# Editing a nanobody against a BolA family protein

The target is a transcriptional regulator of the BolA protein family from Pseudomonadota.

Target sequence: MMEPSEVERLITDGLQVENISVAGDGQHFEARIVSPEFADKSPLQRQRLVNAVLKEHFDSGRLHALAMQTLTPEEAARQDT

Starting nanobody, numbered sequentially along the chain: QVQLVQSGGGLVQAGGSLRLSCAASVRLSRIDIMGWYRQAPGKQRELVADIDRDGSTYYADSGKGRFTISRDNAKNTVYLQMNRLKPEDTAVYYCHALILKPRLKEAWGQGTQVTVSS

Predicted starting complex, target first:
């Protein structure tokens, strides 16, 4: 039902995002999200923040599963080196 | 407005244990995530551990295996059990609460000094 690009748009509309990529098969999605809003937040907090942005789509069943990697810009820069 | 009142902490010798407590002014079911940060002199504040309303936990590497976070819904309190304390655990520890709905809000406790002597 949902395309990866729609998932990207929903996340970027509800969260300040420096970089994002979403892939998926319509049921299971994987996202890499780089956001300054993740600074000083645990993985639990980051996941809850993203899930809150997408809540109505999880509730409606249009979005079934989303695996996510949640990075600050600093963490993403370290990963690239 | 959520108020967080901390207790516990103090001076302890290396290898010792302390339990920190953080009581919330609202039911814990209204708080999405509660946890603990710490800040040593001259360092940036860092997350230590947190727990969500479903009971999932996260532990930073610095305390993994030595620290245990838990919650008591009846007392609206979250605890951090710290075992095998090291001098590098010396810091001010802050309780933190994250509420996502209806708007993102954060609350912080007043801070509790933990000093671990060698």

All structures and binding effects described here, however plausible, were computed and not measured.

## The CDRs around target Q45 and R48

The first candidate was D50N/D52E/K101Y. In CDR2, D50 hydrogen-bonded to target S42 and Q45, while D52 lay against target R48 and formed a salt bridge with it. K101 in CDR3 rested on target K55. In this variant, predicted recognition of the target was far poorer than in the starting design. No reliable binding arrangement emerged. Altering both aspartates may have disrupted their polar contacts, but the three edits could not be judged separately.

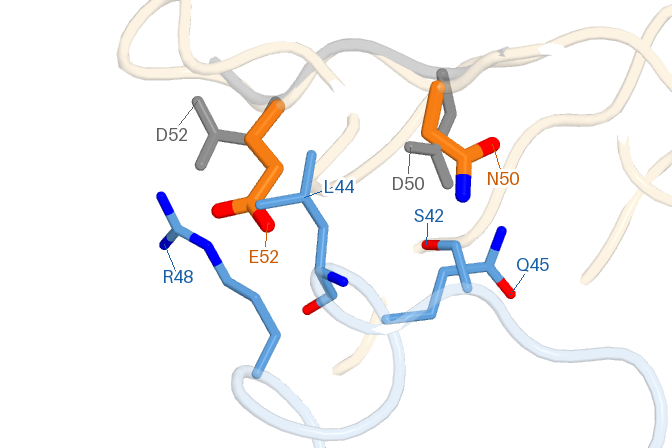
D50N and D52E overlaid on the earlier pose near target S42, L44, Q45 and R48, with old side chains gray, new ones orange and target residues blue. Throughout, dashed lines are the polar contacts of just the one model drawn; the description keeps to bonds found in a majority of the models.

I33V removed a methyl group from a CDR1 residue that touched target L44, Q45 and R48. This form was predicted to grip the target about as tightly as the starting design, which stayed the lead. V33 kept Q45 and R48 but lost L44. Binder D32 gained a salt bridge to R48, while D50 lost its hydrogen bond to Q45 and Y58 its contact with target S42. These changes may have balanced out.

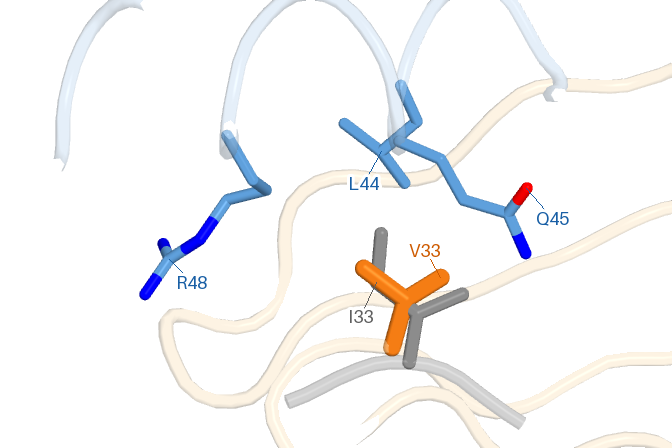
I33V beside target L44, Q45 and R48.

D54S replaced another CDR2 aspartate that formed a salt bridge with target R48. The predicted consequence for complex formation was a loss, and the edit was dropped. Serine only grazed R48, and binder D52 no longer lay snugly against that arginine. In this design, the cost may have come from the disturbed neighbor as well as the missing charge.

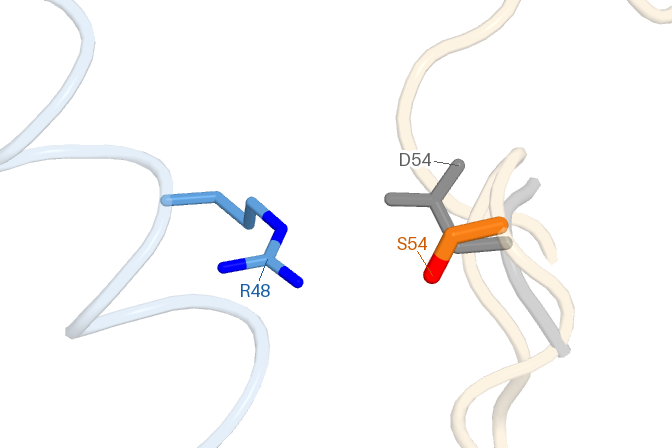
D54S near target R48.

Next came R53K/K101D/L104P. R53 in CDR2 held a positive charge close to target R48. In CDR3, K101 touched target K55 and L104 brushed target L49. Predicted binding by this variant surpassed that of the starting design, and it became the current lead. K53 made only faint contact with R48, D101 had no stable partner, and P104 settled against L49. Binder D32 also gained a salt bridge to R48. Less repulsion between positive charges and better nonpolar contact are both plausible reasons, though no edit could take the credit alone.

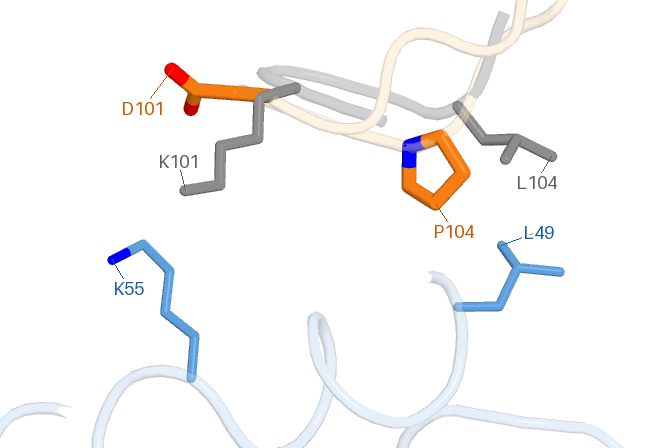
L104P and K101D with target L49 and K55.

D50E lengthened the binder aspartate that hydrogen-bonded to target S42 and Q45. For binding to the target, it was predicted to be strongly detrimental, and it was rejected. The complex could not be modelled with confidence. Glutamate keeps the negative charge but adds a methylene group, so the site probably depends on exactly where the carboxylate sits.

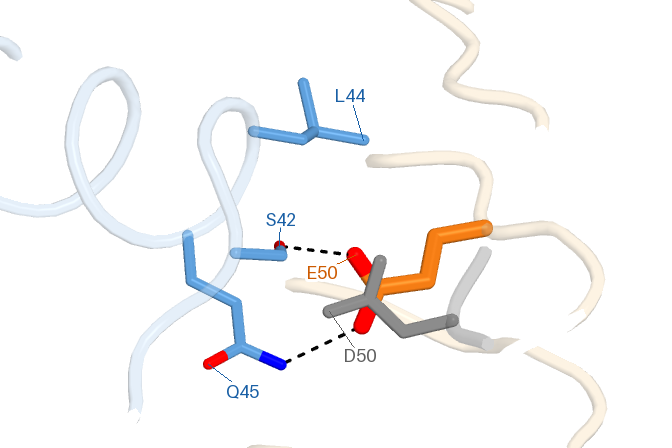
D50E near target S42, L44 and Q45.

I33V was then applied to the current lead, where I33 still touched target L44, Q45 and R48. Following this edit, predicted binding was enhanced, and the candidate became the lead, carrying I33V/R53K/K101D/L104P. This time valine kept all of those partners, and binder L100 gained contact with target L49. The smaller side chain may have let the surfaces settle together. Since the same edit had been neutral earlier, its value appeared to depend on the surrounding residues.

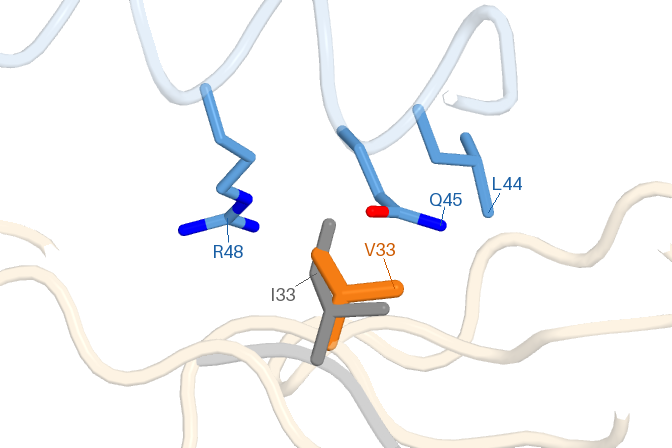
I33V among target L44, Q45 and R48.

D32N/K53R/P104L neutralized a CDR1 aspartate and restored two starting residues. In the current lead, D32 only skimmed target R48, K53 lay against it, and P104 rested on target L49. Predicted recognition of the target was far poorer in this variant, and it was discarded. No dependable pose was found. Removing a negative charge and returning an arginine near R48 may have been unfavorable, but the CDR3 edit could also have contributed.

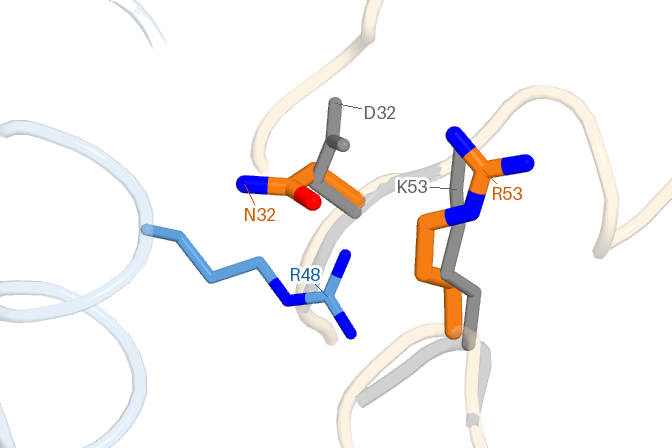
D32N and K53R overlaid on the earlier pose beside target R48.

## CDR2 and the stretch from target K41 to L49

In I51T/D54G/E106I, the edits fell on I51 in CDR2, which brushed target L44, on D54 with its salt bridge to target R48, and on E106 in CDR3, which brushed target K41. This form was expected to grip the target less tightly than the current lead and was not kept. T51 and G54 made only marginal contacts, and I106 had no steady one. Binder S56 gained contact with L44 and H96 with target Q45, but K53 now brought its positive charge close to R48. That repulsion may have outweighed the additions.

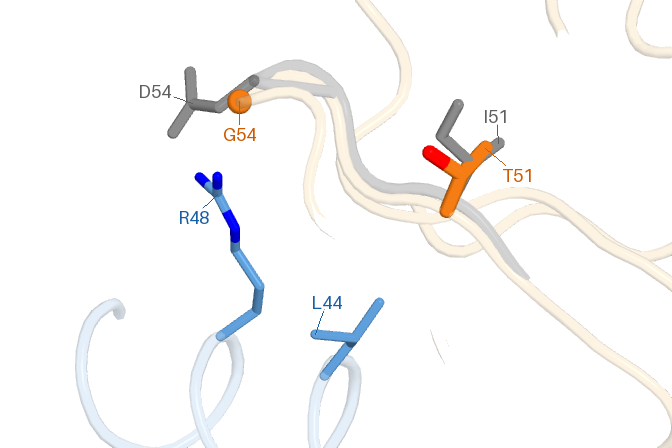
D54G and I51T with target L44 and R48.

D50H/I51L/H96N changed the hydrogen-bond partner of target S42 and Q45, along with I51 and the CDR3 residue H96, which lightly touched target L44 and Q45, respectively. The predicted effect on complex formation was a large loss, so the lead stood. The variant could not be placed reliably on the target. Histidine is bulkier than aspartate and lacks its negative charge, making position 50 the likeliest cause, though it was not tested alone.

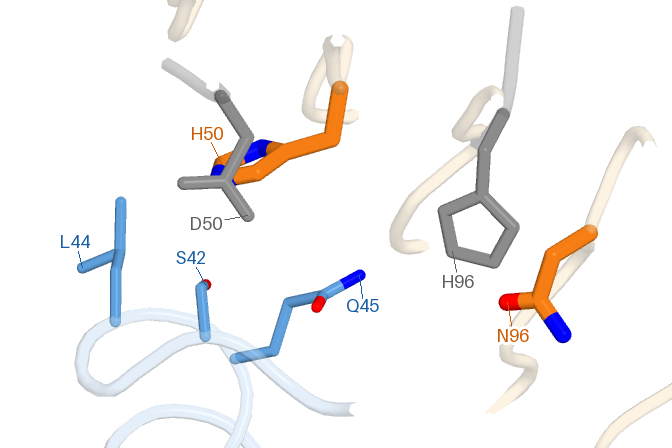
D50H and H96N near target S42, L44 and Q45.

D50R/L100I/P104N reversed the charge facing target S42 and Q45. It also edited L100, which lay across target R48, L49 and A52, and P104, which touched L49. Predicted binding by this variant trailed far behind that of the current lead, and it was set aside. No trustworthy pose resulted. A long, positive arginine probably fitted the aspartate's site badly, and a polar asparagine may have been a poor partner for L49.

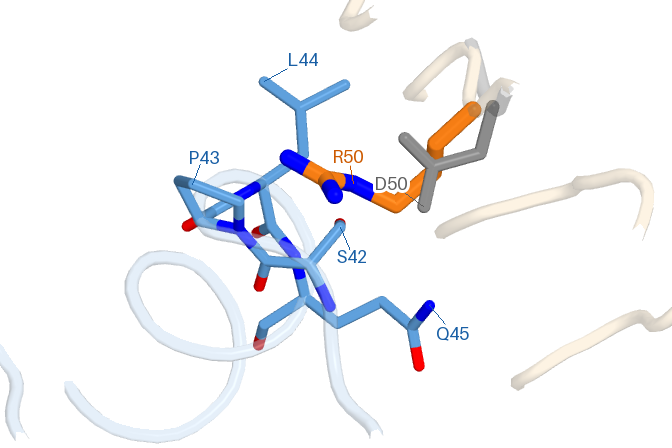
D50R overlaid on the earlier pose near target S42, P43, L44 and Q45.

D50E was tried again, now with V33 present and with D50 still hydrogen-bonded to target S42 and Q45. It was predicted to be highly detrimental to binding and was rejected. Here a pose was obtained: E50 kept the bond to S42 but traded Q45 for contact with target L44 and a hydrogen bond to its backbone. In the binder's framework, Y37 lost its hydrogen bond to the backbone of target D40, R45 its salt bridge to D40, and L47 its contact with S42. K53 also brought its charge near target R48. The longer side chain seemed to find local contacts at the expense of the wider fit.

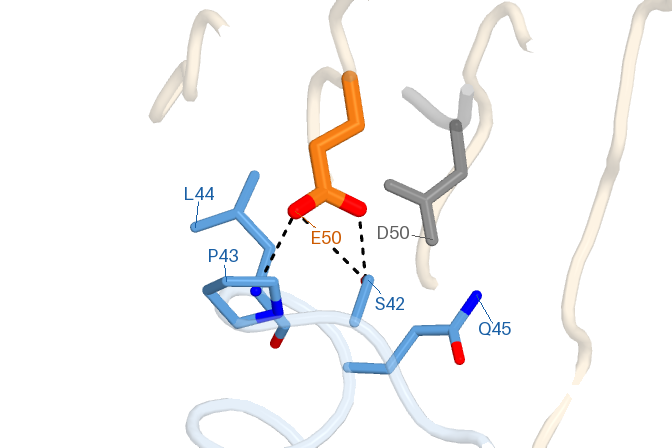
D50E with target S42, P43, L44 and Q45.

D54G was next made alone, removing the side chain that formed a salt bridge with target R48. Following the edit, predicted binding was essentially unaltered, and the lead kept D54. Glycine hardly reached R48, but no other contacts were lost, unlike with D54S. This salt bridge therefore looked dispensable in the current lead. The earlier loss with I51T/D54G/E106I probably came from the other edits or from their combination with glycine.

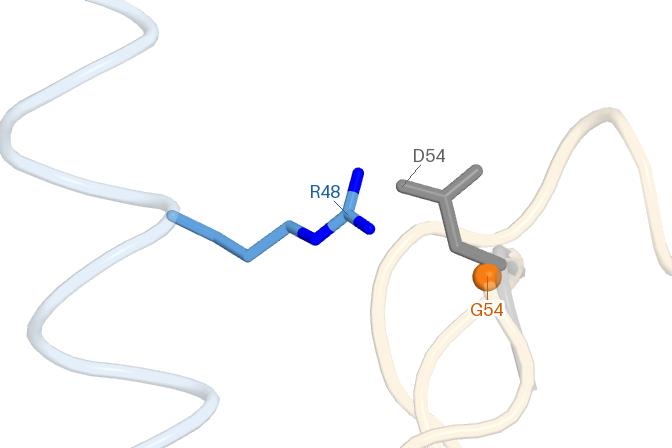
D54G near target R48.

S56G removed a CDR2 side chain that only grazed target L44. In this variant, predicted recognition of the target was about equal to that of the current lead, and the edit was not adopted. Glycine grazed L44 too, suggesting that the serine contributed little at this edge of the interface.

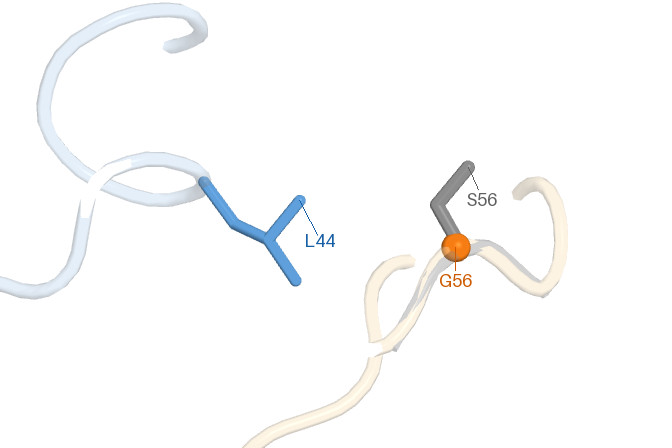
S56G near target L44.

## CDR1, CDR3 and their target partners

D32N/V33I/K53R edited three residues around target R48. D32 brushed it, K53 lay against it, and V33 touched it along with target L44 and Q45. This form was predicted to grip the target far less tightly than the current lead and was dropped. I33 kept the valine's partners, but N32 and R53 had no stable contacts, and binder D52 lost its close fit against R48. Both candidates containing D32N/K53R fared badly, which suggested a disturbance around R48 without showing which edit caused it.

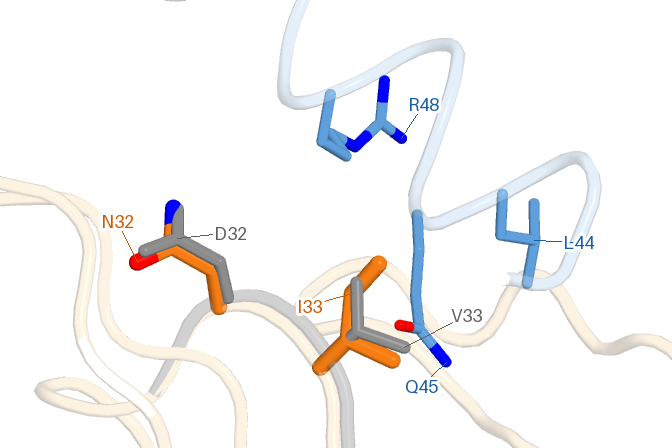
V33I and D32N with target L44, Q45 and R48.

E106D shortened the CDR3 glutamate that lightly touched target K41. The prediction showed no real difference in complex formation, so the lead kept E106. The aspartate did form a salt bridge with K41. Such a pair may gain little if water already satisfies both charges, a reminder that a new contact need not improve a design.

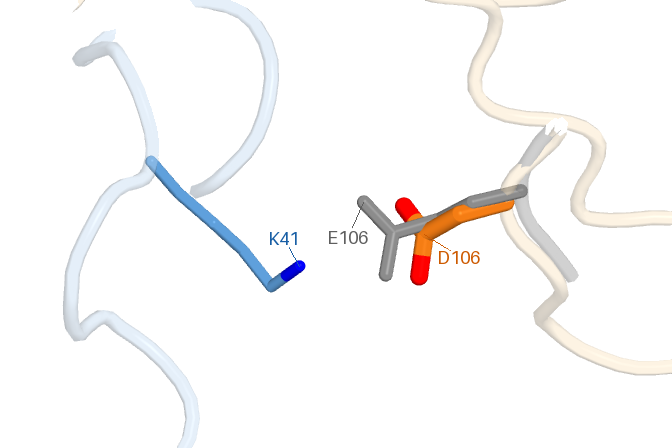
E106D beside target K41.

## Binder position 50 and its neighbors

D50L/D54Q/Y58Q altered three CDR2 residues: D50, hydrogen-bonded to target S42 and Q45; D54, paired with target R48; and Y58, whose ring covered target S42, P43 and L44. Predicted binding by this variant fell far short of the current lead's, and it was rejected. No convincing pose emerged. Leucine cannot make side-chain hydrogen bonds and glutamine lacks the broad face of tyrosine, so either edit could have been costly.

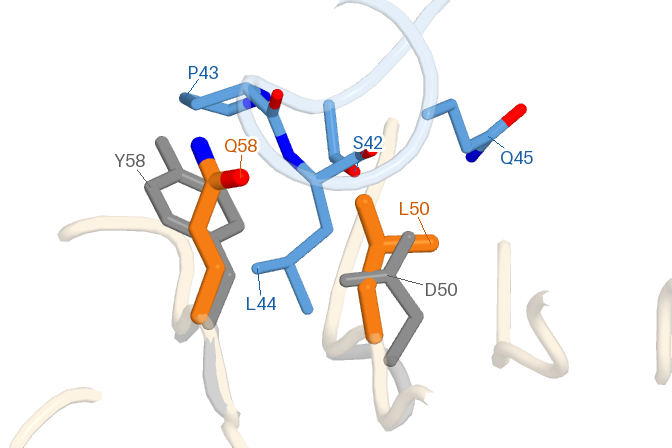
Y58Q and D50L overlaid on the earlier pose near target S42, P43, L44 and Q45.

V33G/D50M/L98W changed three partners of target Q45. V33 also touched target L44 and R48, D50 hydrogen-bonded to both Q45 and target S42, and L98 in CDR3 leaned on Q45. The combination was predicted to be severely detrimental to binding and was not kept. The nanobody adopted a different pose, with G33 skimming target P43, M50 against target P43, L44 and Q47, and W98 against target P43, Q69 and L71. The edits had probably dismantled the site that received Q45.

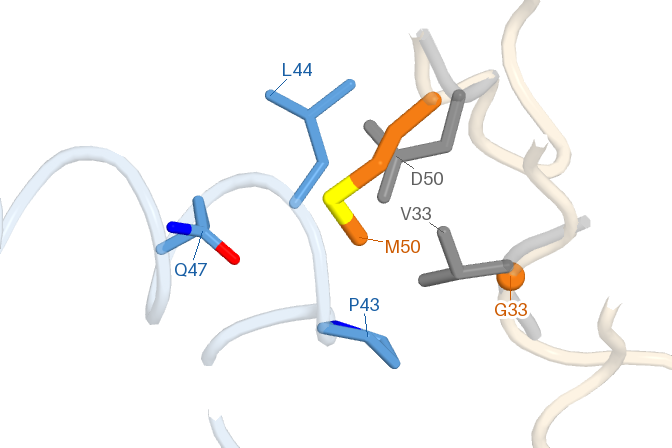
D50M and V33G with target P43, L44 and Q47, with the old binder overlaid on the new pose.

D52E lengthened the CDR2 aspartate that lay against target R48 and formed a salt bridge with it. Following this edit, predicted binding was sharply reduced, and the lead stood. The complex could not be modelled reliably. Since the charge was preserved, side-chain length was the likely problem. This edit alone might also have accounted for the outcome of D50N/D52E/K101Y.

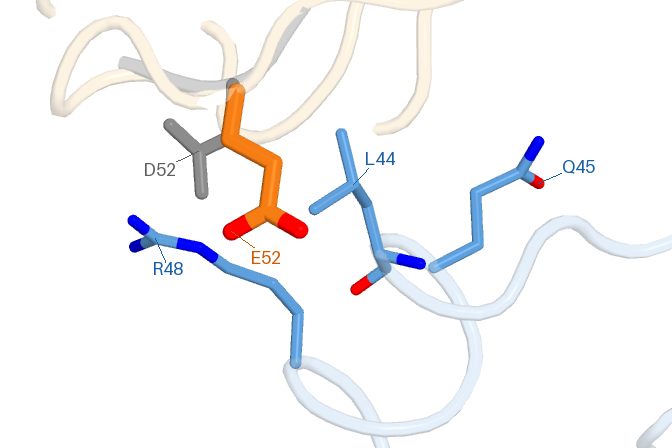
D52E overlaid on the earlier pose near target L44, Q45 and R48.

## The interface as a whole

The best design carried I33V/R53K/K101D/L104P. It was predicted to bind far better than the starting nanobody, with moderate confidence in the modelled interface.

Final sequence: QVQLVQSGGGLVQAGGSLRLSCAASVRLSRIDVMGWYRQAPGKQRELVADIDKDGSTYYADSGKGRFTISRDNAKNTVYLQMNRLKPEDTAVYYCHALILDPRPKEAWGQGTQVTVSS

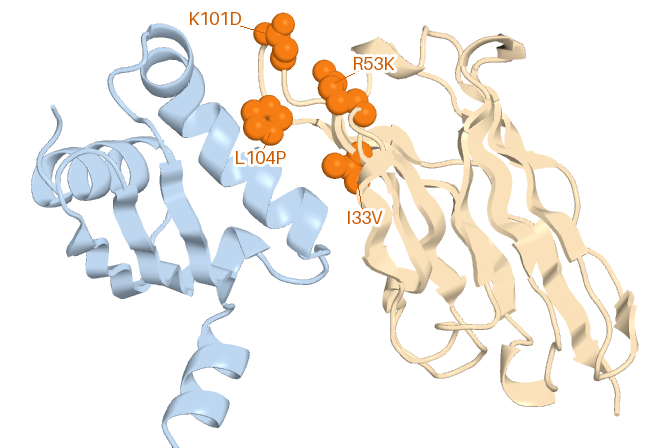
The final complex, with the target pale blue, the binder pale orange and the side chains that differ from the start as orange spheres.

The predictions favor short acidic side chains at two binder positions: D50 for hydrogen bonds to target S42 and Q45, and D52 for a salt bridge to target R48. Even glutamate was poorly tolerated at either. Around them, the preferred design used V33, Y58 and L98 to cover the helix from target P43 to R48, and L100 and P104 to meet target L49. Framework residues Y37, R45 and L47 held the target loop at D40 and S42, with Y37 also hydrogen-bonding to target Q45.

The predictions also favor K53, D101 and P104 as a set, and valine at position 33 in their company. Binder positions 54, 56 and 106 tolerated some single edits, without gain. Above all, they argue against lengthening or replacing D50 and D52, and more tentatively against shifting the binder's charge toward positive around target R48.